Side-chain swaps in a minibinder against intestinal fatty acid-binding protein

The starting design was an 88-residue minibinder that set three helices against intestinal fatty acid-binding protein from Xenopus laevis. Every structure, gain, loss and tie described here was a computational estimate, not a measurement.

Target sequence: AFDGTWKVDRSENYEKFMEVMGVNIVKRKLGAHDNLKVIIQQDGNNFTVKESSTFRNIEIKFTLAQPFEYSLADGTELNGAWFLQDNQLLGTFTRKDNGKVLQTTRQIIGDELVQTYEYEGTESKRIFKRG

Starting binder: QSEPEAISRLLVGFIRDLEAEVDSEGGADEIREAFSDRFFRRYVRNLKERAKHLSRREKRRLKRLLQRIARILRVNISDATYERVLFN

Co-folded model of the target and the binder:
Amino acid sequence: AFDGTWKVDRSENYEKFMEVMGVNIVKRKLGAHDNLKVIIQQDGNNFTVKESSTFRNIEIKFTLAQPFEYSLADGTELNGAWFLQDNQLLGTFTRKDNGKVLQTTRQIIGDELVQTYEYEGTESKRIFKRG
Amino acid sequence: QSEPEAISRLLVGFIRDLEAEVDSEGGADEIREAFSDRFFRRYVRNLKERAKHLSRREKRRLKRLLQRIARILRVNISDATYERVLFN
């Protein structure tokens, strides 16, 4: 269900979320107006996620329930894992620089991939359409 | 709207927002903090596809903004490079 090419269509509260995460204002403006594309490939519990954006083009590989390290585009280092529950991907990641936790989800709602973020009480969404 | 048009709309919004930041008090410091020389040079070199559906007026506006940022960052990018990626 998650497999395919997804392009960001719209975002909710994303600039505020980046601000609370400590992202520099110039980088927040880049992110707010970015054309993020995500290609998801799932093979059992193994995911390959390719991200293409103004910031970078990267490939992320992970296995459900297995911790891995991931660097956000602004350089924030994370350690965490993804889990699958009721057709929803649930991600819990800890920032290495301060120990605080980023919670994120991915869910298919209708024809859209909805990714949520929660950090220090601030919530955000990025909504993707197949492209 | 098509993917190329959507990319151009995002870039127009970016130009407007970043112009406001460049003009603001402390904006130069924020720009120096956000951009490495390497990142900025790569961003400029890869503009052609992202900018291709901008109008000529919008491309000139983007060029002026990038030149201002380049001066802040003390990065040398030739006029010919801007012309190739935006107008060629």

The binder's first helix ran from target Lys7 and Asn35 along a helical stretch bearing His33, Leu30, Lys29, Val26 and Ile25. Its second helix and the following loop met target Asn24 and the same stretch, while its third helix covered target Leu30, Thr54 and Phe55. Each mutant was built on, and compared with, the best binder so far, called the current lead.

1. The first mutant changed phenylalanine 14 to leucine in the first helix, where the ring had rested on target Leu30 and His33. It was far superior by the score and became the current lead. Leu14 kept both partners and added target Lys29, although binder Leu18 left target Val26. The smaller hydrophobic side chain probably fitted this surface better.

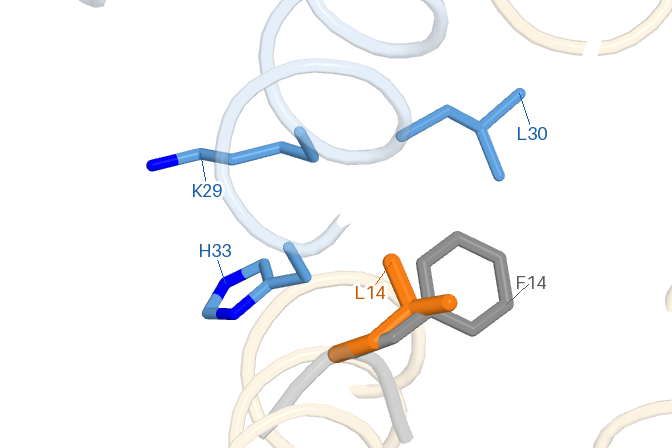
Phenylalanine 14 (gray) to leucine (orange), with target Lys29, Leu30 and His33 in blue. Throughout, dashed lines are the polar contacts of just the one model drawn; the description keeps to bonds found in a majority of the models.

2. One turn away, leucine 10 to arginine replaced a residue that touched only target His33. By the score this mutant was far superior, and it was carried forward. Arg10 still held His33 and added hydrogen bonds to target Asn35 and the backbone of Val8 and Asp9. Arginine's length and multiple donors likely suited this polar patch.

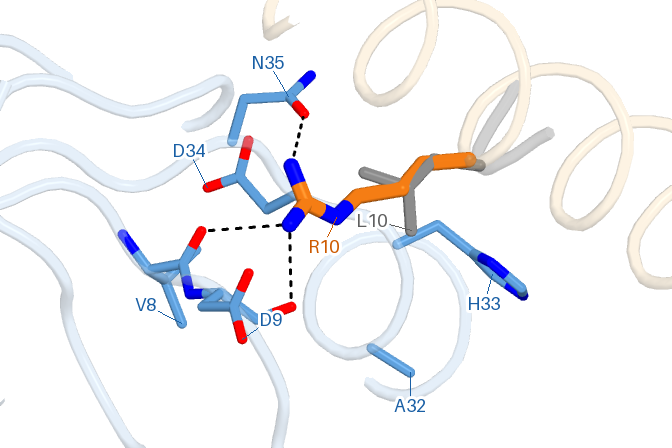
Leucine 10 to arginine, near target Val8, Asp9, His33 and Asn35.

3. Isoleucine 7 to threonine came with alanine 34 to leucine. Ile7 had lain against target Asn35, and Ala34, in the second helix, against target Val26 and Lys27. The pair proved far inferior by the score and was dropped. The binder could not be placed reliably, so no contacts explained the result, and neither swap could be singled out.

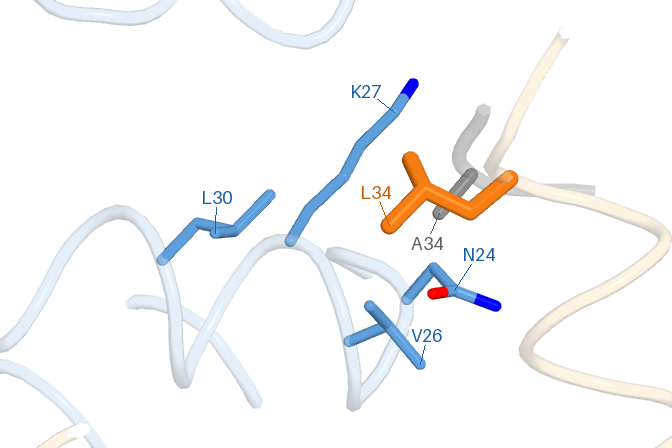
Alanine 34 to leucine, with target Asn24, Val26, Lys27 and Leu30.

4. Aspartate 17 to lysine reversed a first-helix charge that had formed a salt bridge with target Lys29 and a hydrogen bond with target His33. Far inferior by the score, the mutant was set aside. Lys17 touched both residues but made neither bond, and its positive charge probably repelled Lys29.

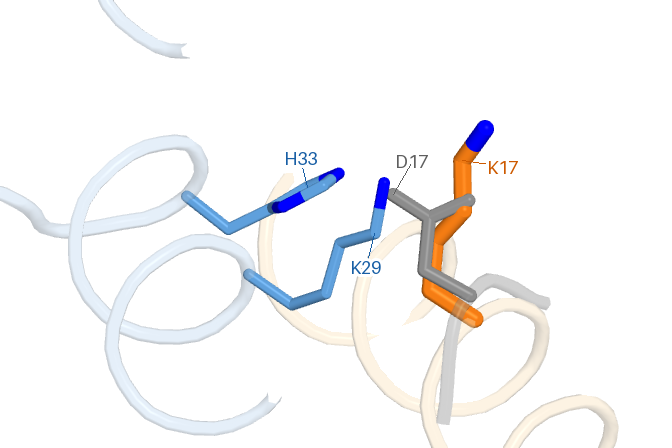
Aspartate 17 to lysine, beside target Lys29 and His33.

5. This mutant combined glutamate 21 to isoleucine with arginine 50 to proline. Glu21, in the first helix, had touched target Ile25, while Arg50, in the third, had hydrogen-bonded to target Thr54 and the His33 backbone. The result was superior by the score, and both swaps entered the current lead. Ile21 covered target Ile25 and Val26, whereas Pro50 only grazed target Asn35 and Thr54. Binder Ile31 also reached Val26, and binder Asn46 engaged Thr54. Better hydrophobic packing may have helped, but the swaps were never tested apart.

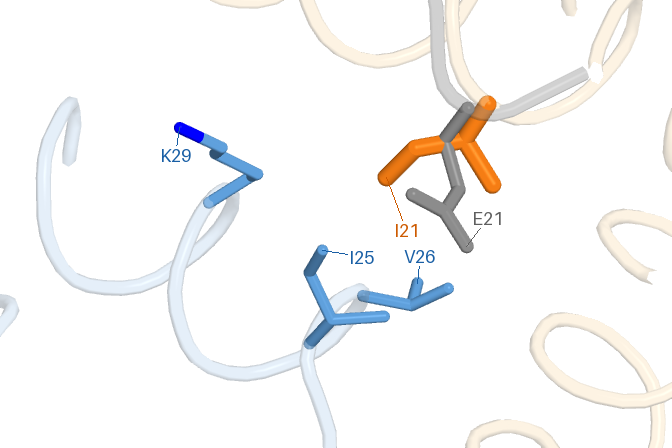
Glutamate 21 to isoleucine, with target Ile25, Val26 and Lys29.

6. In the third helix, leucine 47 to asparagine altered a side chain that leaned on target Thr54. The score rated it far inferior, so leucine stayed. Asn47 scarcely reached Thr54, and binder Ile7 and Arg10 lost target Asn35, while binder Asp17 lost its salt bridge. Leucine's bulk may have helped seat the whole binder.

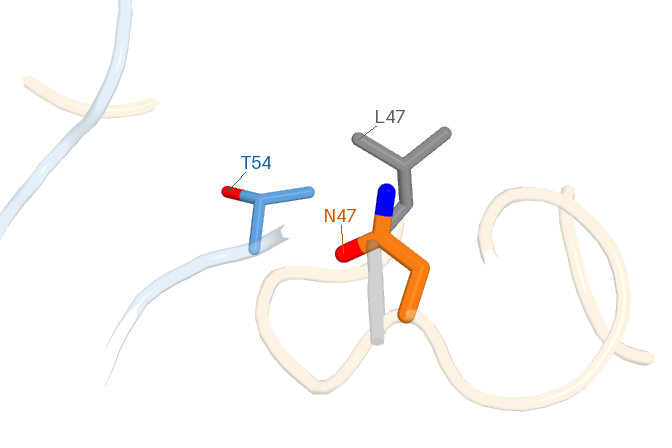
Leucine 47 to asparagine, beside target Thr54.

7. Isoleucine 15 to alanine was paired with glutamate 30 to aspartate. Ile15 had made no lasting target contact, while Glu30, in the second helix, had hydrogen-bonded to target Asn24 and touched target Ile25. The mutant was inferior by the score and was not kept. Ala15 stayed off the target, and Asp30 retained both partners, now bonding through its backbone. Binder Arg10 and Arg42 lost their bonds to the target backbone, suggesting a shift that either swap could have caused.

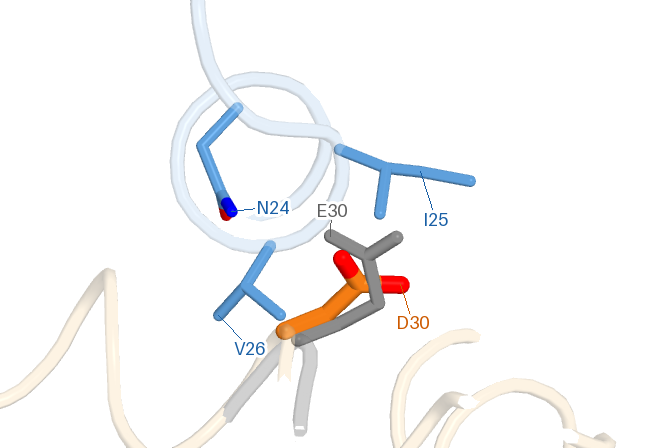
Glutamate 30 to aspartate, with target Asn24, Ile25 and Val26.

8. Isoleucine 31 to leucine reshaped a second-helix side chain lying on target Val26. The mutant was roughly level by the score, and the current lead stood. Leu31 touched Val26 too, so either hydrophobic shape seemed adequate.

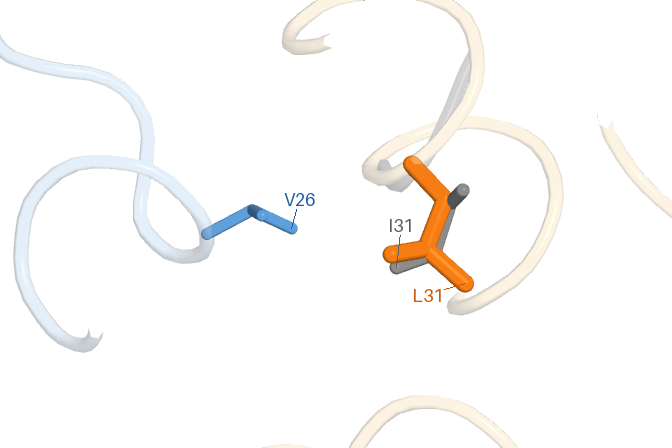
Isoleucine 31 to leucine, beside target Val26.

9. Arginine 10 to tyrosine replaced the residue linking target Val8, Asp9, His33 and Asn35. It came out far inferior by the score, and arginine remained. Tyr10 kept bonds to Asp9 and His33 but not to Val8 or Asn35, and binder Asp17 lost its salt bridge. One hydroxyl apparently could not replace arginine's several donors.

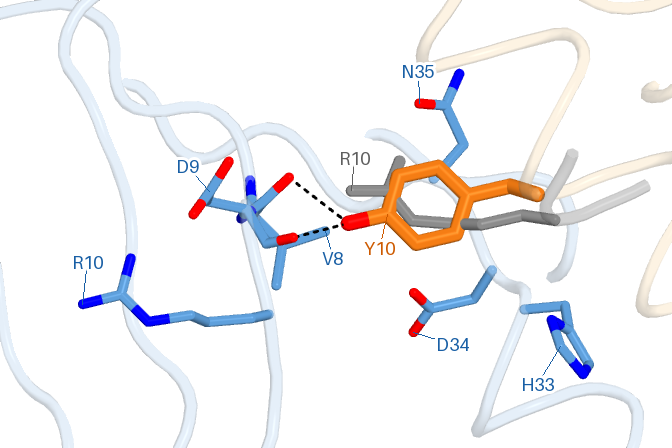
Arginine 10 to tyrosine, with target Val8, Asp9, His33 and Asn35.

10. Leucine 14 to asparagine accompanied aspartate 17 to tryptophan. Both old residues had contacted target Lys29 and His33, and Leu14 also target Leu30. By the score the combination was far inferior, and it was discarded. Asn14 lost Lys29, while Trp17 lay against it without a salt bridge or the His33 bond. Either the polar residue at 14 or the missing acid at 17 could have been costly.

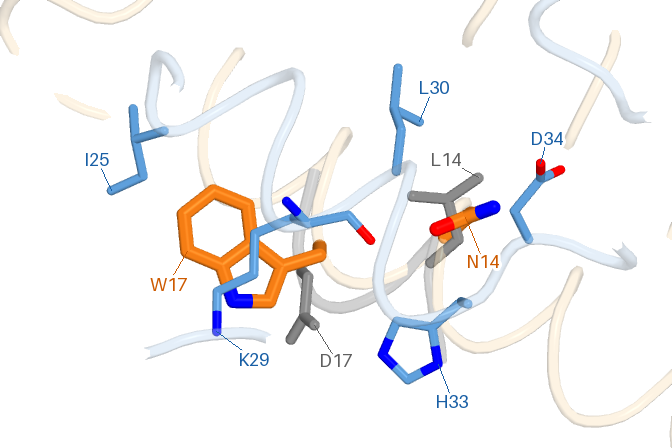
Leucine 14 to asparagine and aspartate 17 to tryptophan, near target Lys29, Leu30 and His33.

11. Glutamate 30 to glutamine removed the charge from a residue contacting target Asn24 and Ile25. The score found the two about equivalent, leaving the current lead in place. Gln30 still touched Ile25 but lost the hydrogen bond to Asn24, which suggested that this bond mattered little.

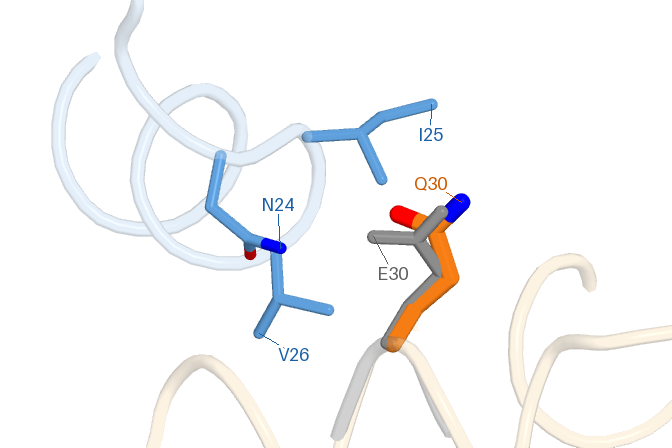
Glutamate 30 to glutamine, with target Asn24, Ile25 and Val26.

12. Arginine 10 to glutamate put an acid where arginine had bonded to target Asn35 and the Val8 and Asp9 backbone. This mutant was far inferior by the score and went no further. Glu10 bonded only to target His33, which binder Asp17 released. A carboxylate cannot donate hydrogen bonds to backbone carbonyls, a likely reason for the loss.

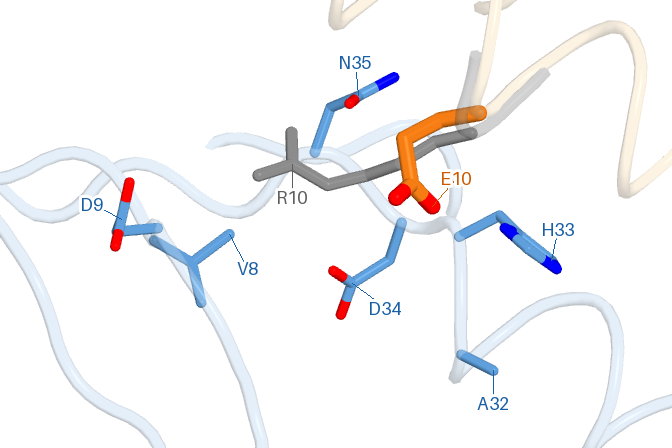
Arginine 10 to glutamate, near target Val8, Asp9, His33 and Asn35.

13. Leucine 47 to threonine shortened the side chain resting on target Thr54. The swap was rejected as far inferior by the score. Thr47 made no consistent target contact, binder Arg10 lost its bonds to target Val8 and Asp9, and binder Phe39 left target Leu30. As with asparagine, a smaller polar residue seemed to unsettle distant contacts.

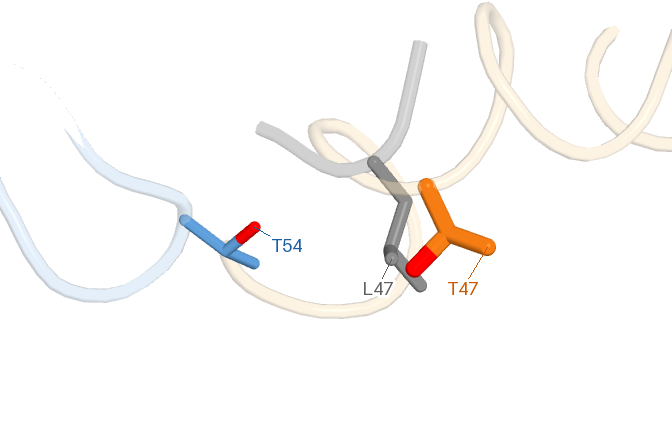
Leucine 47 to threonine, beside target Thr54.

14. Tyrosine 43 to arginine exchanged a third-helix ring that covered target Leu30 and Thr54. The mutant ranked inferior by the score, so tyrosine was retained. Arg43 bonded to the backbone of target Thr54 and Phe55 but left Leu30, and binder Arg42 lost its own bond to Phe55. The new bonds probably did not repay the lost packing.

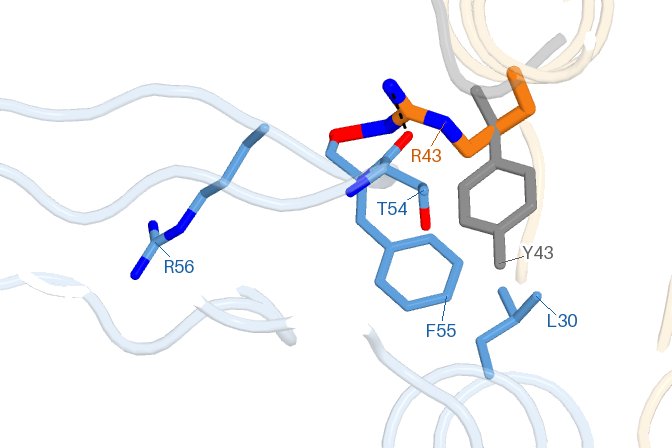
Tyrosine 43 to arginine, with target Leu30, Thr54 and Phe55.

15. In the loop after the second helix, phenylalanine 35 to glutamate replaced a ring nestled against target Val26 and Leu30. Inferior by the score, it was not adopted. Glu35 reached only Val26, and a charge presumably suited this hydrophobic patch poorly.

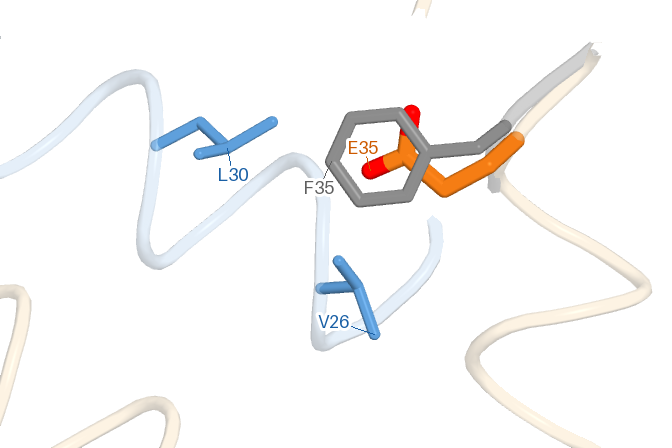
Phenylalanine 35 to glutamate, beside target Val26 and Leu30.

16. Glutamate 3 to aspartate came with arginine 42 to leucine. Glu3, in the first helix, had formed a salt bridge with target Lys7, and Arg42, in the third, had bonded to the target Phe55 backbone. Together they were inferior by the score, and the current lead held. Asp3 lost Lys7, and Leu42 merely brushed Phe55. Either missing polar link may have been responsible.

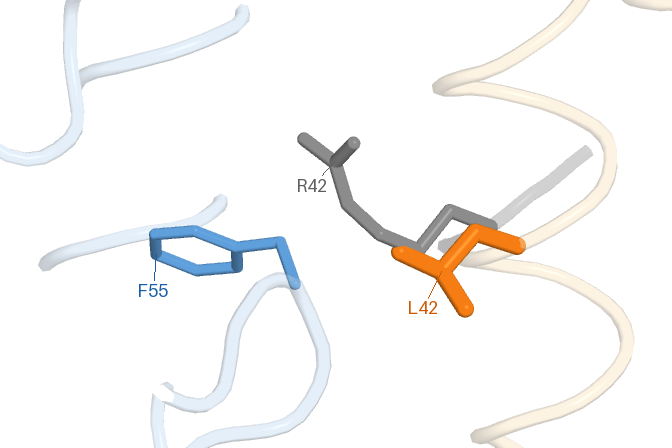
Arginine 42 to leucine, beside target Phe55.

The best design overall was mutant 5, carrying Arg10, Leu14, Ile21 and Pro50. It was far superior to the start by the score, and its interface was predicted with confidence.

Final binder: QSEPEAISRRLVGLIRDLEAIVDSEGGADEIREAFSDRFFRRYVRNLKEPAKHLSRREKRRLKRLLQRIARILRVNISDATYERVLFN

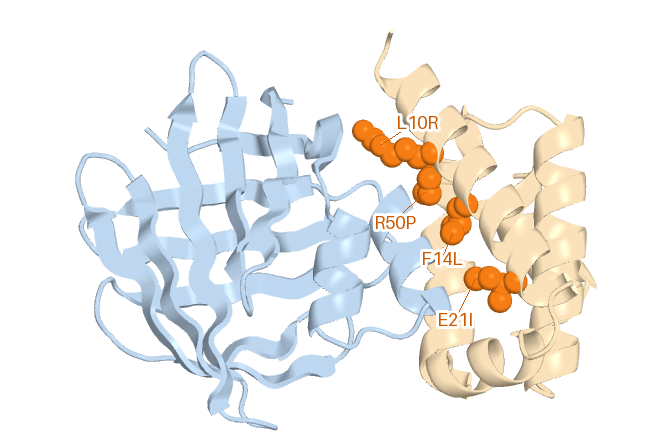
The final complex, with the target pale blue, the binder pale orange and side chains that differ from the start as orange spheres.

The predictions favored a first helix with arginine at 10 to bond to the target backbone, leucine at 14 against target Lys29, Leu30 and His33, and aspartate at 17 to pair with Lys29. Around target Ile25, Val26 and Leu30 they favored hydrophobic cover from binder Phe35, Tyr43, isoleucine or leucine at 31, and possibly Ile21, with binder Leu47 against target Thr54. Binder position 30 accepted glutamate or glutamine, while support for binder Glu3 and Arg42 came only from a paired swap. They argued against leucine, tyrosine or glutamate at 10, phenylalanine at 14, a positive charge at 17, charged replacements for the rings at 35 and 43, and small polar residues at 47.